Antibody Fv variants against Haemophilus influenzae dihydroneopterin aldolase

Target, dihydroneopterin aldolase: MDRVFIEELTVFAQIGVYDWEQQIKQKLVFDLEMAWDCKQAAETDDVVYCLNYAEVSQAIIDYVESKPFLLIERVAYEVADLLESRYQLQGLKIKLSKPKAVAQARNVGVLIVRGCLK

Starting Fv: VH: QVQLVQSGAEVKKPGASVKVSCKASGYTFVKHAINWMRQAPGQGLEWMGWINPVNGLATYADKFQGRVTFTLDTSISTAYMELSRLRSDDTAVYYCARDGPGPYRGGYFDIWGQGTLVTVSS VL: DVVMTQSPLSLPVTLGQPASISCRSSQSLPRLLGKIWLHWYLQKPGQSPQLLIYELSNRFSGVPDRFSGSGSGTDFTLKISRVEAEDVGVYYCMQSLFRPLTFGQGTKLEIK

The two are predicted to dock like this:
Amino acid sequence: MDRVFIEELTVFAQIGVYDWEQQIKQKLVFDLEMAWDCKQAAETDDVVYCLNYAEVSQAIIDYVESKPFLLIERVAYEVADLLESRYQLQGLKIKLSKPKAVAQARNVGVLIVRGCLK
Amino acid sequence: QVQLVQSGAEVKKPGASVKVSCKASGYTFVKHAINWMRQAPGQGLEWMGWINPVNGLATYADKFQGRVTFTLDTSISTAYMELSRLRSDDTAVYYCARDGPGPYRGGYFDIWGQGTLVTVSS
Amino acid sequence: DVVMTQSPLSLPVTLGQPASISCRSSQSLPRLLGKIWLHWYLQKPGQSPQLLIYELSNRFSGVPDRFSGSGSGTDFTLKISRVEAEDVGVYYCMQSLFRPLTFGQGTKLEIK
């Protein structure tokens, strides 16, 4: 299945269970793969057949920055729901990272898999 | 000049199916999603789901999942809604509507069909 | 599901007077992609719904400037500065940010 992807989409969010985390914005990083059949776009050279990844990126930024969250699991699930609903994706992978959450780790995060990309 | 014209009223018995057509004219069919709503007599509007004209895939509101099917025939610019295992509380006017912004679910319905009354009675 | 609650449900108005319809969502409708995903429709007697206001405050083509929409968060308002006879019908708000798309119950505007 063809995929459209977005790498290292950076968002600054109010995220975390501790009171001090809710007083600041923390970096979250999204890596996405979205199942999308690219054949018609390739054959027609017409943008109407494309998944608009610039719009997808901005929607993620807007949504995550719109409210505080406690858990990155909830951020990833709500973003997955939003994207599936709006773009009717057959499959979706979201890796959501909270860099520097653990000093001894290069990275920590969650990986959510939906639809045909399971 | 942009319009959606729906098929005529139907009377059905409980347990039957109904298929409502929605023919588009005056615009490029693939550029706008089709949403389906219904309105029971004296009641408000209820969203049933939408179909993406680019890939032909449909999304249904959970309430209708398993009973409704949306399809397209792009060669004649027509969308269809089929509702099965009809009940008396499915009596309603069914509307198709065009999503104004584009082929994805974009948020507002700028053109509506005239509605199709489906009456389910024993 | 996001529940949209309209108030009042019945709105008798004297011709030429202002009218105001409230729409409340059960959860916040934040700005996304530069837009508030809240819309208003009018269903005149015996007709299909027609779009009045899209994306909070934009009047659709052909809608008179006496109609205006405003609000934020969970609270939204449609105003008619001077009600005319052609304004009779049922007004619906609709949110389109969250699945399923949901309408308010409707506000029936009548001339007294």

Binder residues carry the prefix H: for the heavy chain or L: for the light chain, and unprefixed residues belong to the target. Numbering runs sequentially along each chain and follows no antibody scheme. All structures and effects are computed, and none comes from experiment.

The site is largely helical. In the starting design, CDR-L1 lies along the target helix from Glu55 to Ser66, and CDR-L3 touches Tyr63 and Ser85. CDR-H3 reaches Trp36, Cys50 and the stretch from Ser85 to Tyr87, while CDR-H2 surrounds the loop residue Gln88 and joins CDR-H1 at Tyr49. Each mutant is made from, and compared with, the parent sequence, meaning the best design so far.

H:N55I + H:Y104T + L:R99Q improves predicted affinity for the target. H:Tyr104 rests against Trp36 and Tyr87 and hydrogen bonds to the Cys50 backbone, whereas the smaller threonine only grazes Arg86. H:Ile55 stays at the edge of Gln88, L:Gln99 keeps the contact with Ser85, and H:Asn52 gains a hydrogen bond to Gln88. Shedding a bulky ring or a positive charge may let the loops settle better, but no single edit can be credited. All three enter the parent sequence.

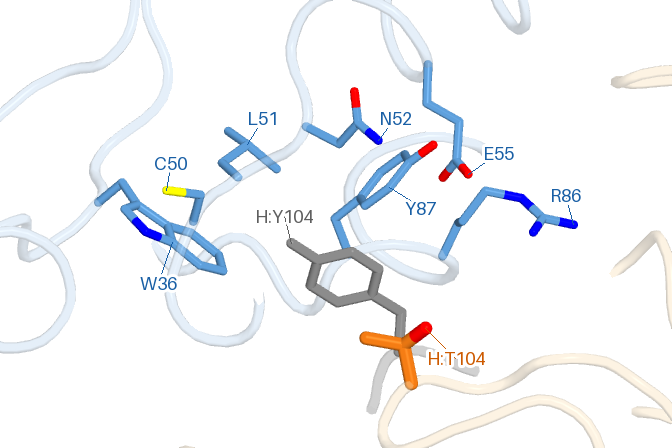
H:Y104T near Trp36, Cys50, Arg86 and Tyr87, with the old side chain gray, the new one orange and target residues blue. These views use one predicted model apiece and draw its polar contacts as dashes; the description keeps to bonds found in a majority of the models.

The modelled grip of the H:W50H + L:R31L + L:F98H mutant loosens. H:His50 still lies against Gln88 and adds a hydrogen bond, and L:Leu31 is as marginal to Asp62 as the arginine. L:His98 gives up most of the phenylalanine's contact with Tyr63. Both histidines replace larger, more hydrophobic rings, so reduced burial at either position could be responsible.

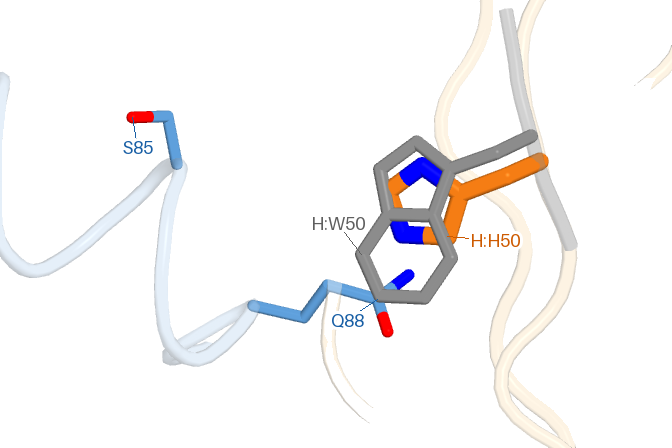
H:W50H beside Ser85 and Gln88.

In the H:A58S mutant, predicted recognition of the target is about the same, and the parent sequence stands. Alanine and serine both just brush Gln88, and the added hydroxyl finds no partner on the target. Nearby, H:Leu57 stops packing against Gln88 while H:Ile55 reaches Trp36, with no evident net effect.

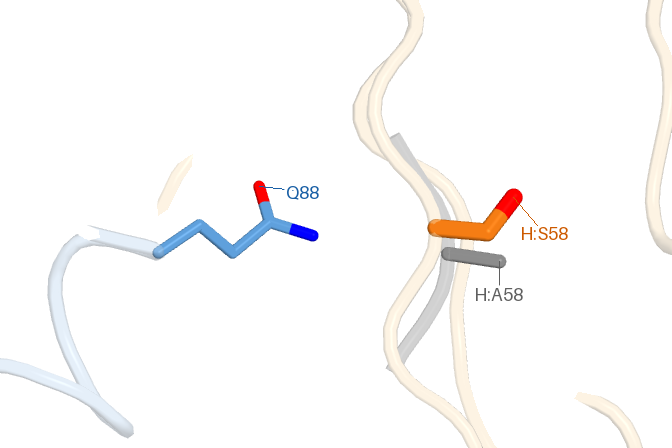
H:A58S beside Gln88.

Carrying H:W50N, the binder is expected to attach less firmly. Asparagine hydrogen bonds to Gln88 but lacks the broad face that tryptophan lays against it, and H:Leu57 loses both its packing and its backbone hydrogen bond to the same glutamine. Since this edit comes alone, it suggests that the indole helps seat Gln88 in CDR-H2 in a way that a small polar group cannot.

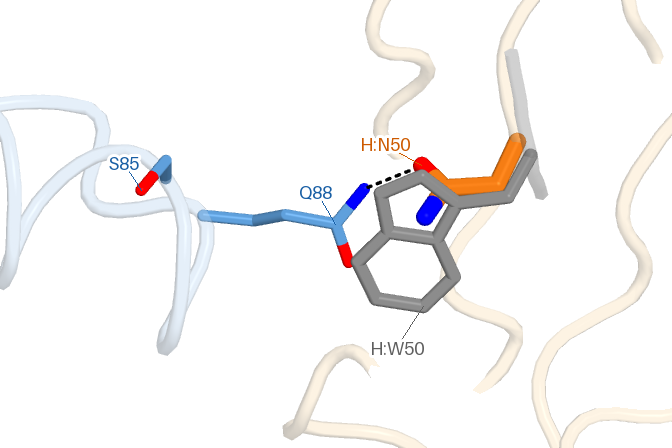
H:W50N with Ser85 and Gln88.

For H:R105F + L:L32I + L:F98H, the computed call is worse. H:Phe105 packs against Arg86, removing a close approach of two positive charges, which should be favorable in itself. On the light chain, however, L:Ile32 holds Asp62 and Tyr63 but loses Ala59, and L:His98 again scarcely meets Tyr63. Thinner coverage of this helix may be the cost, though the edits cannot be separated.

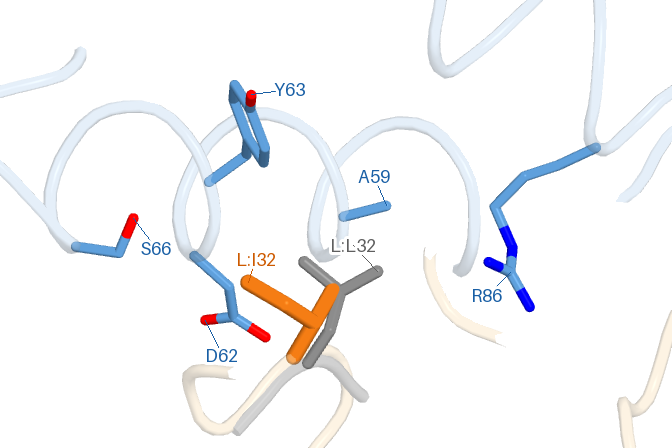
L:L32I with Ala59, Asp62, Tyr63, Ser66 and Arg86.

L:L32F probably weakens predicted affinity. Phenylalanine keeps the leucine's contacts with Ala59, Asp62 and Tyr63 and extends to Leu82, but L:Pro30 comes off Ser66 and L:Trp37 comes off Arg86. The larger ring may fit only by displacing its neighbors.

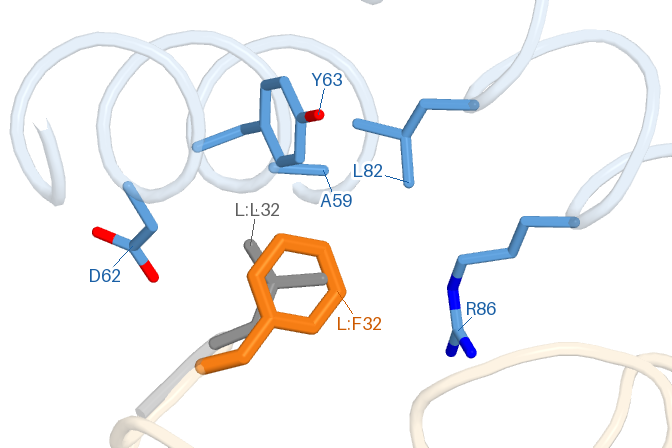
L:L32F among Ala59, Asp62, Tyr63, Leu82 and Arg86.

The predicted grip of the H:I55N + H:L57E + L:L32E mutant loosens greatly. No reliable bound arrangement emerges, so the new contacts are unknown. In the parent sequence, H:Leu57 lies against Gln88 and Gln90, L:Leu32 covers Ala59, Asp62 and Tyr63, and H:Ile55 is peripheral. Charging two interface leucines plausibly carries a heavy desolvation cost, and L:Glu32 might also be repelled by Asp62.

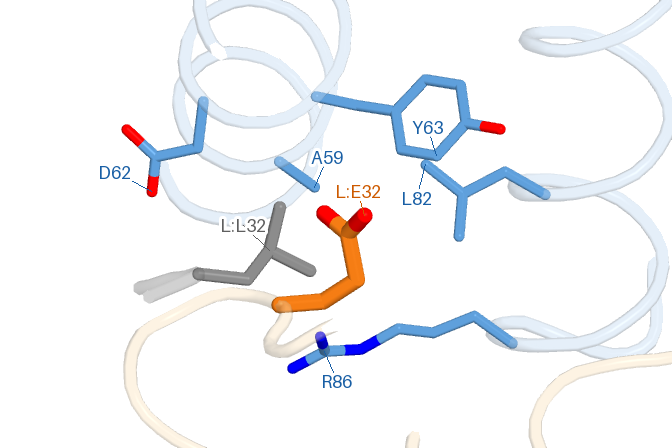
L:L32E with Ala59, Asp62, Tyr63, Leu82 and Arg86.

In the H:L57Q + L:L33F + L:W37Q mutant, modelled recognition is poorer. H:Gln57 keeps its hold on Gln88 but loses Gln90, and L:Gln37 hardly reaches Arg86, against which the framework tryptophan packs. L:Phe33 reproduces the leucine's contacts with Glu55, Gln58 and Ala59 and its backbone hydrogen bond to Asp62, yet neighboring L:Leu32 slips off Asp62 and Tyr63. Any of these packing losses could contribute.

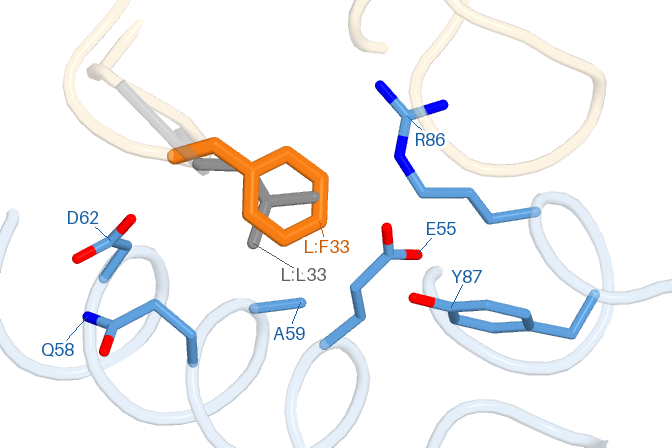
L:L33F with Glu55, Gln58, Ala59 and Asp62.

Carrying H:R105M + L:W37F + L:F98H, the binder is predicted to attach less firmly. H:Met105 removes the like charge near Arg86 but only skims that residue and Ser85. L:Phe37 still meets Arg86, L:His98 this time stays against Tyr63, and H:Leu57 loses Gln90. The contacts give no clear cause, although L:F98H is a recurring suspect among the poorer mutants.

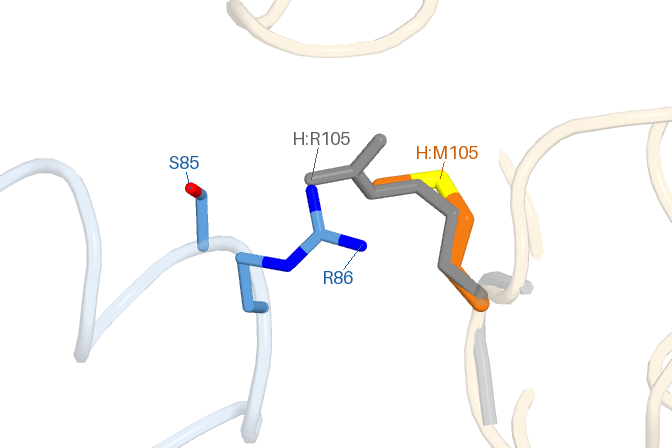
H:R105M beside Ser85 and Arg86.

For H:W50H + H:I55L + H:L57Y, the computed call is worse. H:His50 touches and hydrogen bonds to Gln88, and H:Leu55 gains packing against Trp36 and Gln88. H:Tyr57 keeps Gln90 and bonds to the backbone of Gln88, but no longer packs against that residue or bonds to it through its own backbone. The added contacts apparently fail to make up for replacing the tryptophan, H:Leu57 or both.

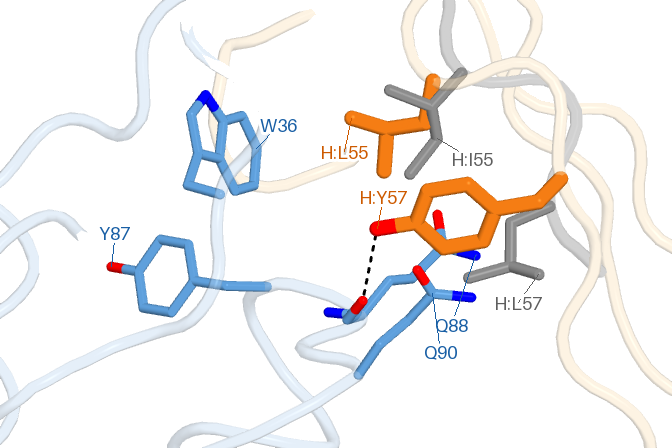
H:L57Y and H:I55L with Trp36, Tyr87, Gln88 and Gln90.

H:G106D + L:W37F + L:N58K leaves predicted affinity about as it is, and the edits are not kept. Like the residues they replace, H:Asp106 and L:Lys58 make no consistent contact with the target. L:Phe37 touches Arg86 more lightly than tryptophan does, which suggests that a smaller aromatic ring is tolerable here.

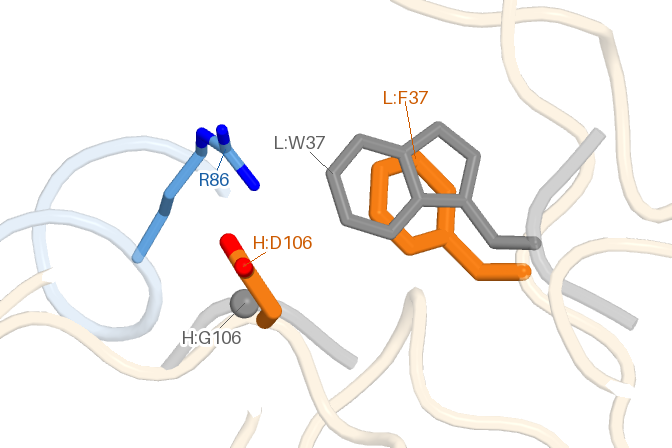
L:W37F and H:G106D with Arg86.

The modelled grip of the H:N52T + H:T59P + L:Q99N mutant loosens. H:Asn52 and H:Thr59 both hydrogen bond to Gln88 in the parent sequence, whereas H:Thr52 hardly reaches it and H:Pro59, with no polar side chain, can only lean against it. H:Leu57 also lets go of Gln88, while L:Asn99 remains on Ser85. Disruption of the polar network around Gln88 is the likeliest explanation.

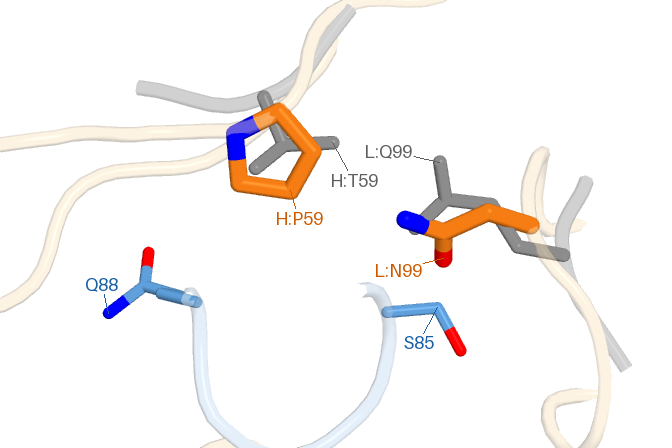
H:T59P and L:Q99N with Ser85 and Gln88.

In the H:V54W mutant, predicted recognition is essentially intact, and the parent sequence stays as it is. The valine touches Tyr49, and the tryptophan moves over to Val48. H:Leu57 loses packing against Gln88 and Gln90, while H:Thr104 gains Tyr87 and L:Pro30 gains Tyr63. Extra bulk here seems only to exchange some contacts for others.

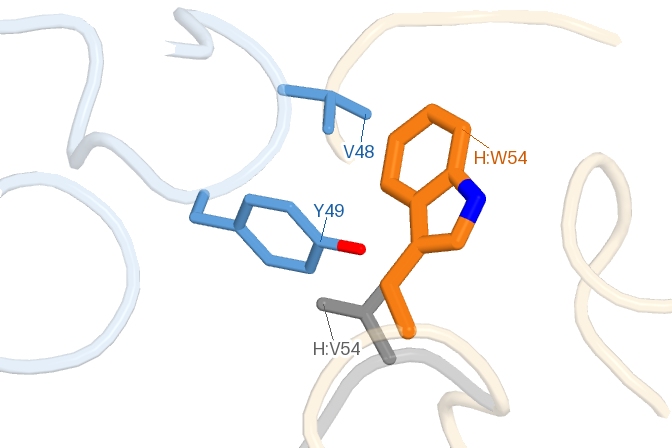
H:V54W beside Val48 and Tyr49.

Carrying H:R105M + L:W37Y + L:Q99T, the binder is expected to attach with about equal firmness. H:Met105 lies against Ser85 and Arg86 and forms a backbone-to-backbone hydrogen bond with the latter. L:Tyr37 keeps a ring on Arg86 and adds a hydrogen bond to it. Against this, the shorter L:Thr99 nearly leaves Ser85, and H:Asn52 loses its bond to Gln88. Gains and losses may cancel, and nothing is carried forward.

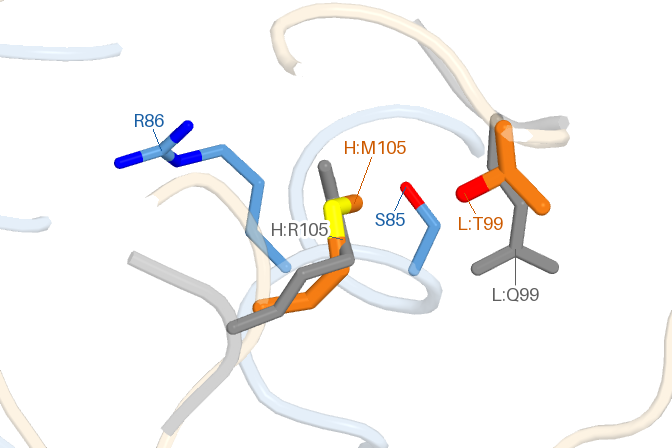
H:R105M and L:Q99T with Ser85 and Arg86.

For H:V30I + H:K31Y + H:V54A, the computed call is slightly better. H:Lys31 has no stable partner, but tyrosine there hydrogen bonds to Asp46 and sets its ring against Val48. H:Ala54 touches Val48 as well as Tyr49, and H:Ile30 just reaches both. Elsewhere H:Ile55 gains Trp36 and H:Asn52 loses its bond to Gln88. Fuller coverage of the hydrophobic Val48 and Tyr49 patch may explain the small gain, and the three edits join the parent sequence together.

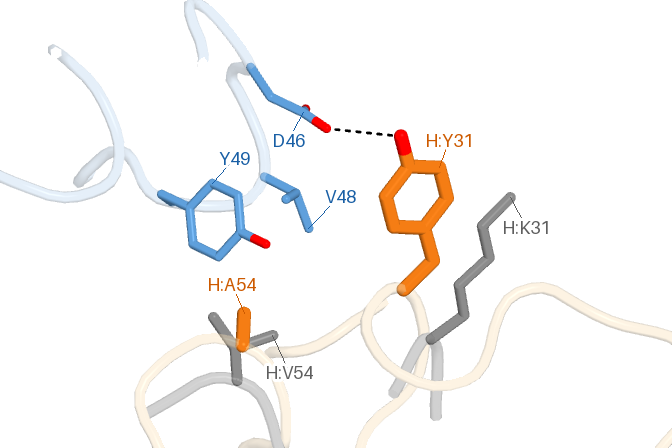
H:V54A and H:K31Y with Asp46, Val48 and Tyr49.

H:Y31R + H:R105M + L:L32V leaves predicted affinity roughly unchanged, so the parent sequence stands. Despite its complementary charge, H:Arg31 only grazes Asp46 and Val48, losing the tyrosine's hydrogen bond and packing. H:Met105 replaces the like-charge approach to Arg86 with a hydrogen bond from its backbone, and L:Val32 covers the same target residues as leucine. A neutral total like this can hide small opposing effects.

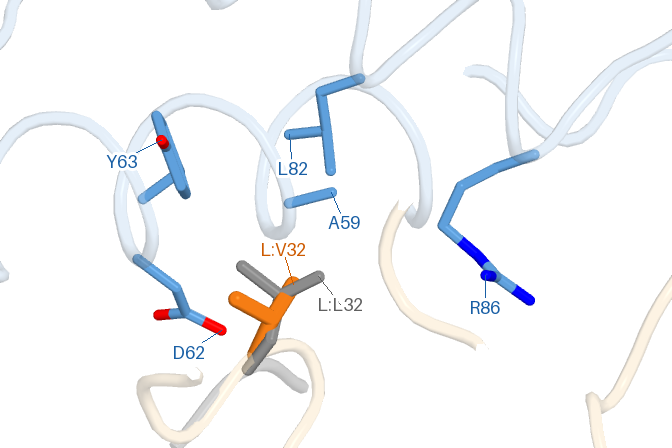
L:L32V with Ala59, Asp62, Tyr63, Leu82 and Arg86.

The predicted grip of the mutant with L:L32V alone tightens slightly. Valine retains Ala59, Asp62 and Tyr63, while L:Pro30 gains Tyr63, L:Leu97 gains Leu82 and L:Phe98 gains Asp81. The shorter side chain may let the light chain sit closer, although H:Tyr31 loses its bond to Asp46 and H:Ala54 leaves Val48. The edit enters the parent sequence, and its effect suggests that H:Y31R + H:R105M, as a pair, offsets a small benefit in the previous mutant.

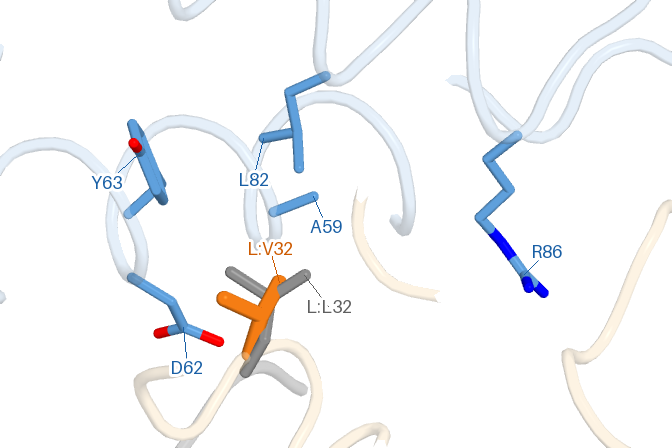
L:L32V among Ala59, Asp62, Tyr63, Leu82 and Arg86.

In the H:R105F + L:P30G + L:Q99K mutant, modelled recognition is poorer. In the current parent sequence, H:Arg105 hydrogen bonds to the Ser85 backbone and, through its own backbone, to Arg86; phenylalanine offers only packing against Arg86. L:Lys99 lies against Glu84 and Ser85 and keeps a backbone hydrogen bond, but lacks the glutamine's side-chain bonds to their backbone. L:Gly30 surrenders the proline's packing against Tyr63 and Ser66 and may make CDR-L1 more flexible. Each edit removes something, so none can be singled out.

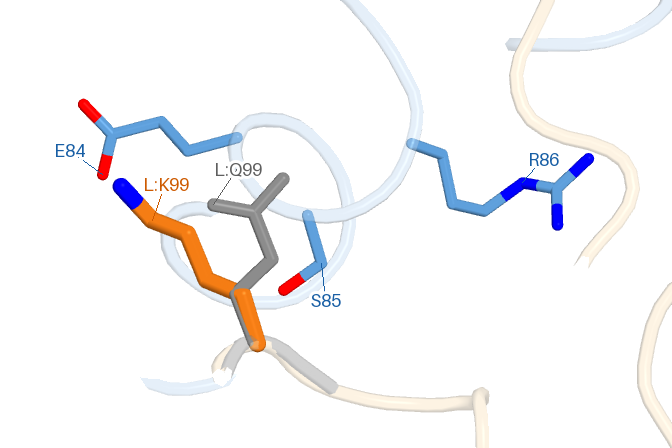
L:Q99K beside Glu84, Ser85 and Arg86.

The best design overall carries H:V30I + H:K31Y + H:V54A + H:N55I + H:Y104T + L:L32V + L:R99Q. Its predicted binding is far better than that of the starting design, and its interface is modelled with confidence.

Final Fv: VH: QVQLVQSGAEVKKPGASVKVSCKASGYTFIYHAINWMRQAPGQGLEWMGWINPAIGLATYADKFQGRVTFTLDTSISTAYMELSRLRSDDTAVYYCARDGPGPTRGGYFDIWGQGTLVTVSS VL: DVVMTQSPLSLPVTLGQPASISCRSSQSLPRVLGKIWLHWYLQKPGQSPQLLIYELSNRFSGVPDRFSGSGSGTDFTLKISRVEAEDVGVYYCMQSLFQPLTFGQGTKLEIK

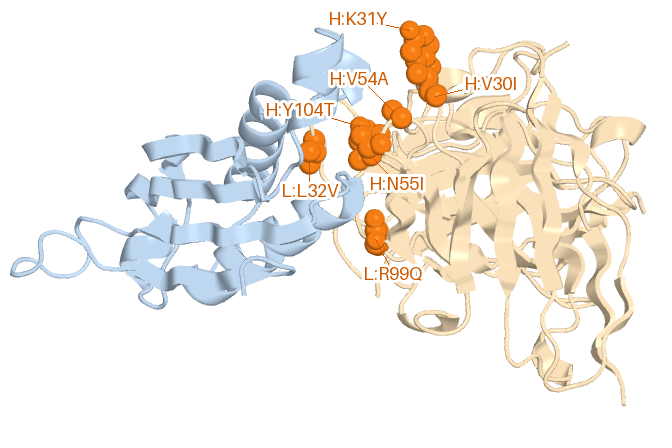
The whole final complex, with the target pale blue, the binder pale orange and side chains that differ from the start shown as orange spheres.

Against this target, the predictions favor a binder that encloses Gln88 with both packing and hydrogen bonds. That means a large aromatic at H:50, leucine at H:57 and a polar partner such as H:Thr59. Only the tryptophan is tested alone, but every mutant that replaces one of these residues fares worse. Beside them, the favored design sets H:Ile55 against Trp36, a small H:Thr104 against Tyr87, and H:Tyr31 and H:Ala54 over Val48 and Tyr49, each supported only as part of a combined change.

On the helices around Tyr63 and Leu82, the predictions favor compact hydrophobic packing, with valine slightly ahead of leucine at L:32 and with L:Pro30, L:Leu33 and L:Phe98 retained. From Glu84 to Arg86, they favor L:Gln99 and H:Arg105 bonding to the target backbone and an aromatic ring at L:37 against Arg86, although methionine at H:105 and threonine at L:99 are tolerated in some combinations.

The changes to avoid are a small polar residue at H:50 and probably a bulky ring at L:32. On the evidence of combined edits, the same goes for histidine at L:98, phenylalanine at H:105 and, above all, acidic residues at H:57 and L:32 together. At this site, a new hydrogen bond should not be expected to repay the loss of a well-packed hydrophobic side chain.